User: A glutamate one helical turn from an arginine marks the site on this target, a carboxymuconolactone decarboxylase family protein from Actinomycetes, or possibly one domain of it.

Target: MLSTGPDAAPSPLPAHVAAQADELDPHFGEYLRLQSRMRSVSGPGTLTVRERAFATMSVDVHYQTLEESFEVHVRRALGAGATEQDVRAVLRFNAQFGTTRAWRAWKALNALLVTA

Starting antibody Fv: VH: EVQLQQSGPELVQPGASVKISCKTSGYTFNLAIIHWVKQSHGKSLEWIGGIYVRRREISYKQSFKDKATLTVDKSSSTAYMELNSLTSEDSAVYYCATANFGYWGQGTLVTVSA VL: DILLTQSPAILSVSPGERVSFSCRASQSVENALHWFQQRINGSPRLLIEYATELKSGIPSRFSGSGSGTDFTLTINSVESEDIADYYCQQSYSEPLTFGSGTKLEIK

How should I read the comparisons?

Expert: Every structure and verdict here is computed, with predicted interface scores standing in for measured affinities. Numbering is sequential along each chain. Binder residues carry VH or VL, and bare ones, like that pair, E71 and R75, are the target's.

User: What happens with VH T28→S in CDR-H1 and VL E94→Y in CDR-L3?

Expert: Computed binding is about level, so the start remains the running best. VH T28 rests against L78 and L113 and hydrogen-bonds to E84, whereas serine, a methyl group smaller, only grazes them. VL 94 is marginal as either residue. The pose shifts and VH R55 gains a salt bridge to E68, which may offset the loss.

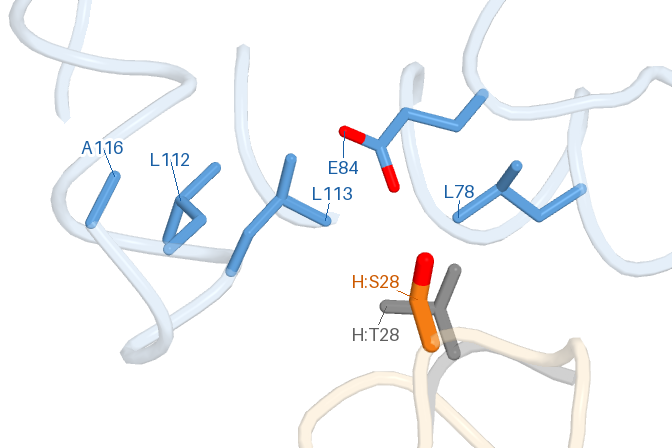
VH T28→S near L78, E84 and L113, with the old side chain gray, the new one orange and target residues blue. Dashes in these pictures mark polar contacts in a single prediction; a bond that most other predictions lack is treated as absent in the text.

User: And VH L31→S in CDR-H1 with VH S59→L in CDR-H2?

Expert: This design is a poorer predicted binder. VH L31 fills a hydrophobic patch of V74, L78 and L112, while VH S59 just brushes L2. The variant cannot be placed reliably, but a small polar serine would plausibly leave that patch uncovered.

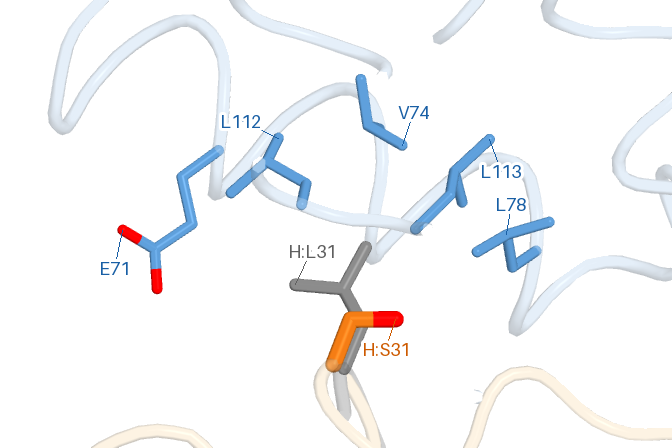
VH L31→S laid onto the earlier pose, near V74, L78 and L112.

User: What about VH Y27→H, VH N100→S in CDR-H3, and VL L96→F?

Expert: Predicted affinity is lower. In the running best, VH N100 hydrogen-bonds to the G79 backbone, and the other two residues hardly reach the target. With no trustworthy pose for the variant, the contacts cannot say which edit is responsible.

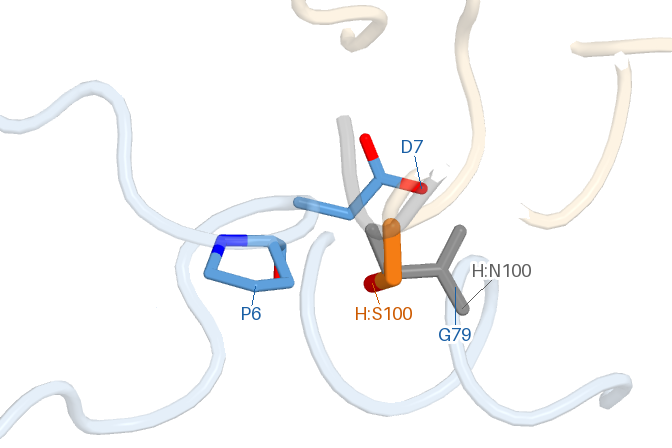
VH N100→S near P6, D7 and G79.

User: Suppose we take VH L31→Q, VH Y52→W and VL E53→D.

Expert: Computed binding goes down, and the pose is uncertain. VH Y52, in CDR-H2, lies against L2, E71 and R75 and hydrogen-bonds to E71. Tryptophan is bulkier and lacks its hydroxyl, while glutamine brings a polar amide to the hydrophobic patch. Either could hurt; VL E53 has only faint contacts to lose.

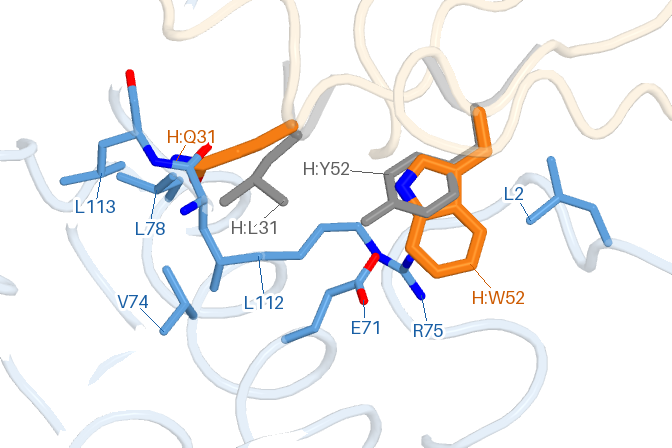
VH L31→Q and VH Y52→W laid onto the earlier pose, near E71, R75, L78 and L112.

User: How does VH Y52→H fare with VL V29→Y and VL E53→F?

Expert: It is inferior by the score, with no dependable pose. Histidine may be too short to reach E71 as tyrosine does. The design also puts large rings at VL 29, which has no stable target contact, and VL 53, which skims S42 and V49, so the cause stays open.

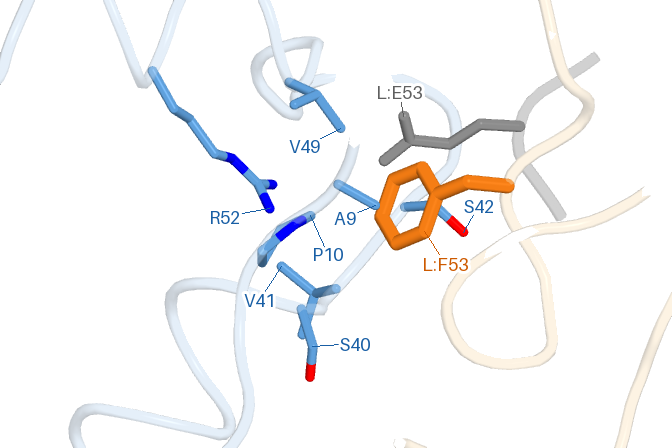
VL E53→F near S42, V49 and R52.

User: What do VH N30→L and VH R54→G do?

Expert: They are expected to reduce affinity. VH N30 hydrogen-bonds to the L112 backbone, and VH R54 lies along L112 and forms a salt bridge with E71. The new pose is unresolved, but leucine's side chain cannot hydrogen-bond and glycine has no charge to offer.

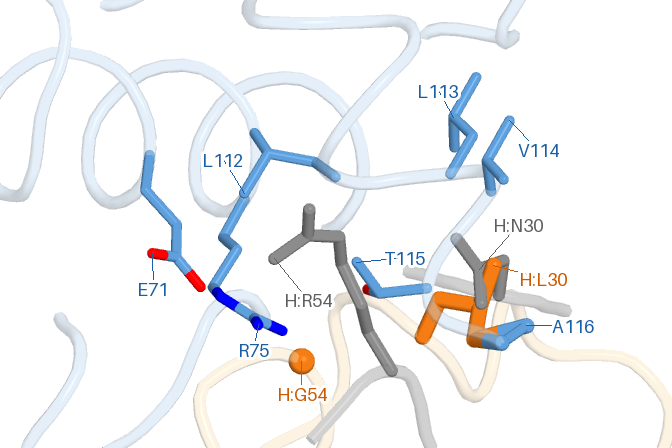
VH N30→L and VH R54→G near E71, L112 and L113.

User: And VH Y27→F, VH Y52→N and VH N100→L?

Expert: Predicted affinity is lower, and the model settles on no clear pose. Asparagine gives up the ring that VH Y52 lays against E71 and R75, and leucine cannot keep the bond from VH N100 to G79. Either loss may matter more than the light touch of VH Y27 on L78 and G79.

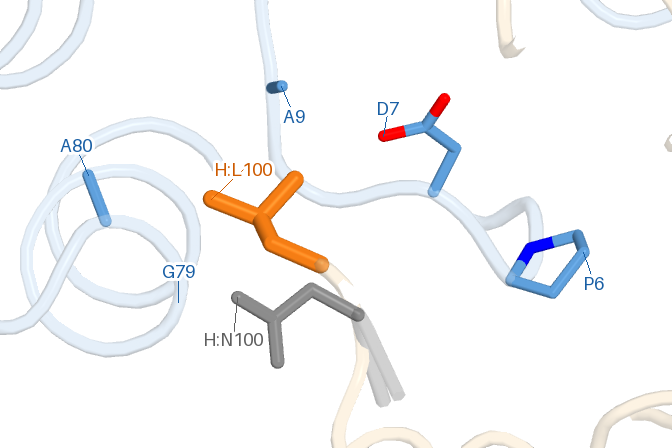
VH N100→L near P6, G79 and A80.

User: What comes of VH R54→S, VH A99→Y and VL L96→W?

Expert: The result is a poorer predicted binder, without a credible pose. Serine removes the VH R54 salt bridge to E71. Large rings also replace VH A99, which sits against P6, and VL L96, which grazes G5, so crowding is another possibility.

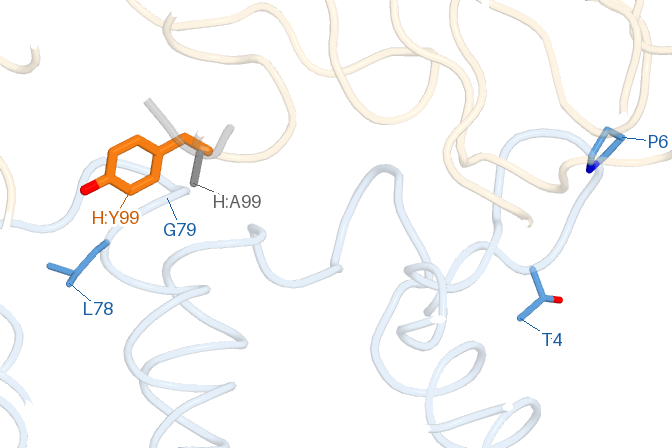
VH A99→Y near T4, P6 and G79.

User: How about VH I33→T in CDR-H1 and VH R55→K in CDR-H2?

Expert: Computed binding goes up, and this becomes the running best. Isoleucine only leans on R75, but threonine adds a hydroxyl to a similar branched shape, and VH T33 hydrogen-bonds to R75, D7 and the T4 backbone. VH K55 keeps the salt bridge to E71. Elsewhere, VH Y27 engages L78 and the G79 backbone, while VH N100 lets go of G79. The new polar bonds are a likely reason, though neither edit appears alone.

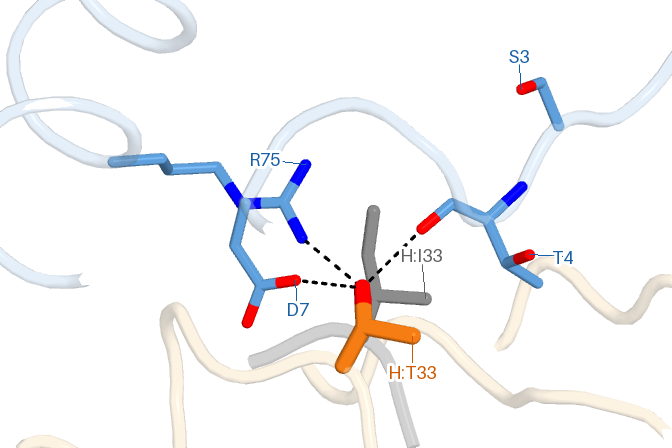
VH I33→T near T4, D7 and R75.

User: From there, what about VH N100→S with VL S91→V in CDR-L3?

Expert: Predicted affinity is much lower. VH N100 now hydrogen-bonds to the backbone of D7, A8 and A9, in the target's N-terminal loop, while VL S91 only skirts A9 and P12. The shorter serine might not sustain those bonds, but there is no reliable pose to check.

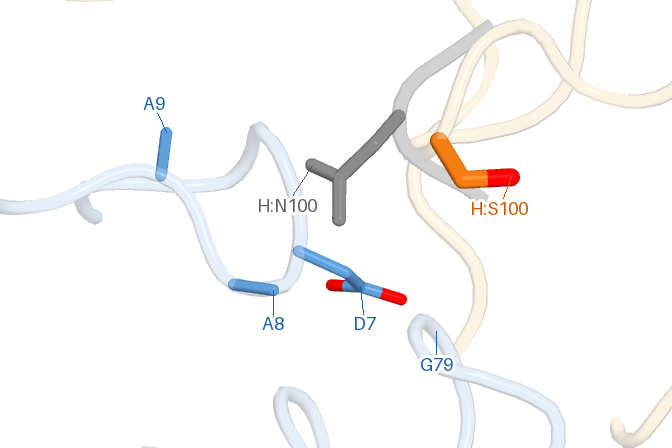
VH N100→S near D7, A8 and A9.

User: And VH N100→S with VH H35→R in CDR-H1?

Expert: Computed binding falls steeply, and the pose is in doubt. VH H35 sits against T4, so both edits alter residues holding the N-terminal loop. A long, charged arginine may not suit the loop as it lies here.

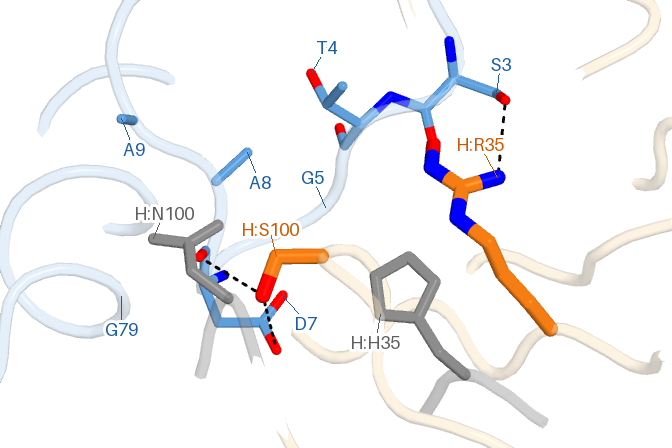
VH N100→S and VH H35→R near T4, D7, A8 and A9.

User: What if VH H35→R comes with VL K55→W in CDR-L2?

Expert: That is far inferior by the score. VH N100 is intact and VL K55 has only a glancing contact with A80, so suspicion falls on replacing the histidine against T4. Without a convincing pose, that remains an inference.

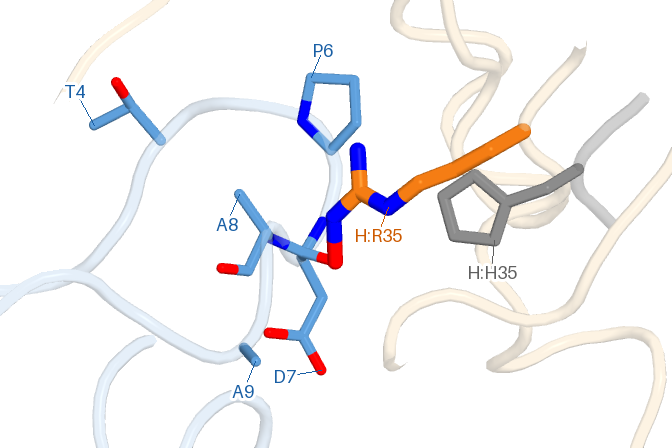
VH H35→R near T4, P6 and D7.

User: How do VH T28→H, VH T98→N and VH A99→N compare?

Expert: They are expected to reduce affinity sharply. VH T28 contacts L78 and hydrogen-bonds to E84, while the two CDR-H3 residues lie at the edge of D7. All three side chains grow, which could crowd the interface, but the model cannot place the variant with confidence.

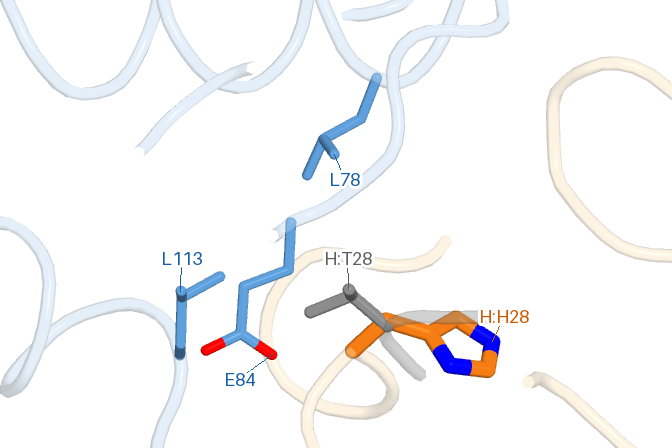
VH T28→H near L78, E84 and L113.

User: What about VH T28→P with VL S91→V?

Expert: This is a better predicted binder and takes over as the running best. Proline gives up the E84 hydrogen bond but sets its nonpolar ring against L78 and L113, and VH L31 reaches L113 too. VL V91 meets P6, where serine made little contact, and VL N31 and VL Y50 gain bonds to S42. Added nonpolar contact may outweigh what is lost, including the bonds from VH N100 to D7 and A8.

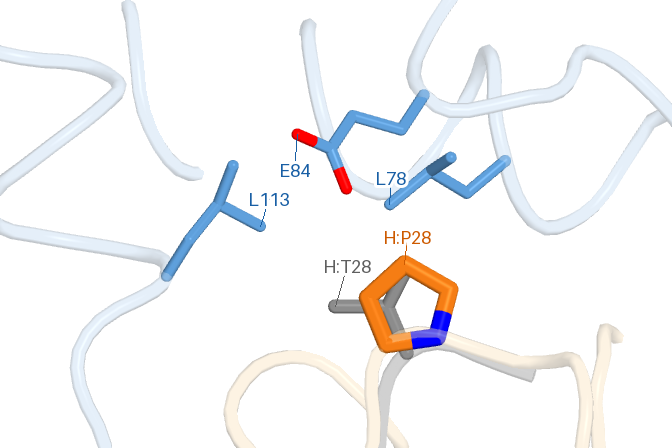
VH T28→P near L78, E84 and L113.

User: And now VH A99→G, VH N100→S and VL K55→W?

Expert: Predicted affinity is higher, so all three carry forward. Where lysine merely brushed the target, VL W55 lays its broad ring on A80 and G81, small residues that allow a close approach. VH G99 stays marginal, and VL Y50 loses its bond to S42. VH S100 rests on G79 just as asparagine does in the preceding design. Serine may be tolerated now because that asparagine had already released the N-terminal loop.

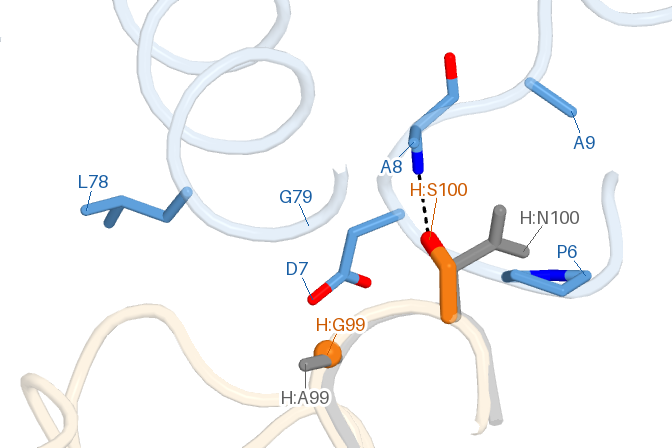
VH A99→G and VH N100→S near D7, L78 and G79.

User: What follows from VH Y27→R, VH S100→L and VL N31→D in CDR-L1?

Expert: Computed binding drops a long way. VH R27 keeps contact with L78 but trades the G79 backbone bond for bonds to the L78 and A82 backbone. VH L100 leaves G79 for A9. VL D31 loses asparagine's hold on S40, perhaps because aspartate cannot donate a hydrogen bond to a backbone carbonyl, and VL E30 slips off S40 too. Loosening at G79 and S40 may both contribute.

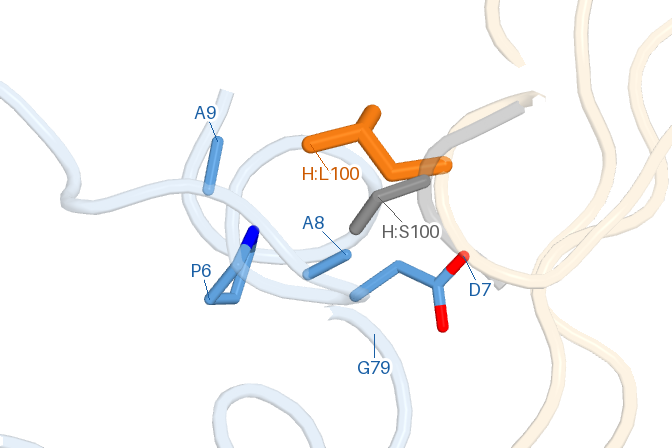
VH S100→L near A9 and G79.

User: What about VH H35→R, VH I58→T and VL L96→Y?

Expert: Together they are expected to enhance affinity, giving a new running best. Neither VH H35 nor VL L96 has a stable contact beforehand. In a shifted pose, VH R35 hydrogen-bonds to the P6 backbone, VL Y96 hydrogen-bonds to S11, and both press on P10. VH T58 remains peripheral, while VH Y52, VL A32 and VL Y50 add contacts along the same loop. Arginine may suit this design because it no longer replaces a contact with T4 and has tyrosine alongside.

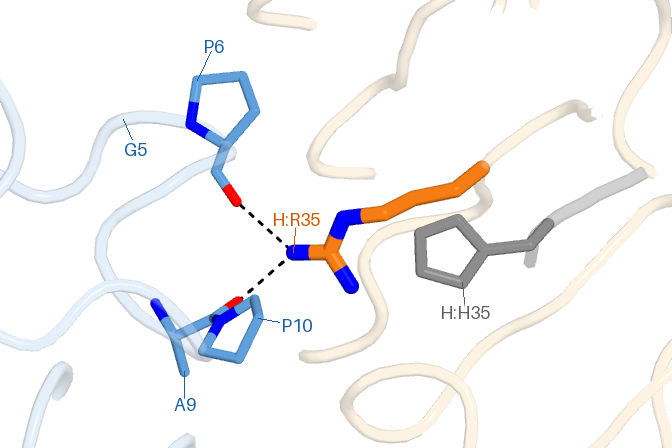
VH H35→R near P6 and P10.

User: And VH P28→S, VL Y50→V and VL W55→Q?

Expert: This is a much poorer predicted binder. Serine hardly reaches L78 and L113, and glutamine has no lasting contact where tryptophan covered A80 and G81. VL V50 still meets V49 and bonds to S42, but lacks tyrosine's bond to the P10 backbone. The pose shifts, and VH Y27 loses L78 and G79. Since serine at VH 28 appeared earlier in a level design, the combined losses are the likelier cause.

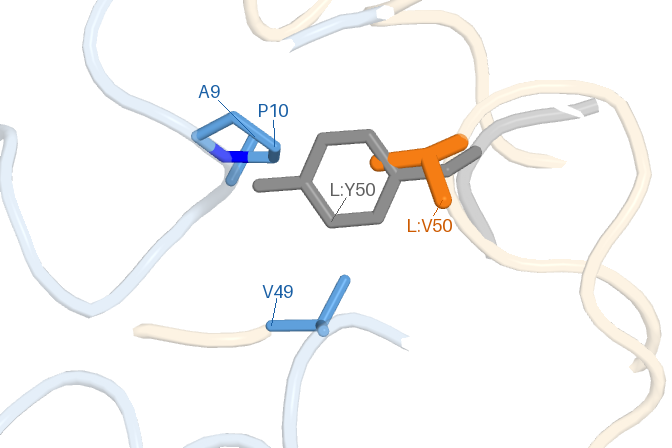
VL Y50→V near P10 and V49.

User: Which design is best overall?

Expert: The one that adds VH H35→R, VH I58→T and VL L96→Y, which is far superior to the start by the score and has a confidently predicted interface. It also retains VH T28→P, VH I33→T, VH R55→K, VH A99→G, VH N100→S, VL K55→W and VL S91→V.

Final design: VH: EVQLQQSGPELVQPGASVKISCKTSGYPFNLATIRWVKQSHGKSLEWIGGIYVRKRETSYKQSFKDKATLTVDKSSSTAYMELNSLTSEDSAVYYCATGSFGYWGQGTLVTVSA VL: DILLTQSPAILSVSPGERVSFSCRASQSVENALHWFQQRINGSPRLLIEYATELWSGIPSRFSGSGSGTDFTLTINSVESEDIADYYCQQVYSEPYTFGSGTKLEIK

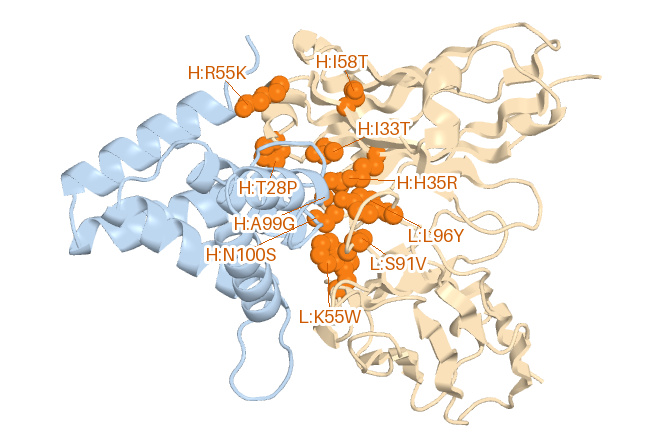
The whole final complex, with the target pale blue, the binder pale orange and side chains that differ from the start as orange spheres.

User: So what does this target want from a binder?

Expert: The predictions favor nonpolar side chains against L78, L112 and L113, supplied by VH P28 and VH L31, with VH Y27 alongside. At the charged pair they favor polar partners: VH Y52 and the positive VH R54 for E71, and the VH T33 hydroxyl for R75. Near G79, A80 and G81, the preferred combination is small residues at VH 99 and VH 100 with a broad ring at VL 55.

The proline-rich N-terminal loop suits side chains that both pack and hydrogen-bond, such as VH R35, VL Y50 and VL Y96, while the VL N31 amide holds S40.

The predictions disfavor designs that make VH 31 polar, replace VH Y52, strip the charge from VH 54 or put leucine at VH 100. These edits all come in groups, so individual blame is uncertain. Context matters too: VH R35 and VH S100 each appear in both losing and winning designs, and are best judged together with their neighbours and the position of that loop.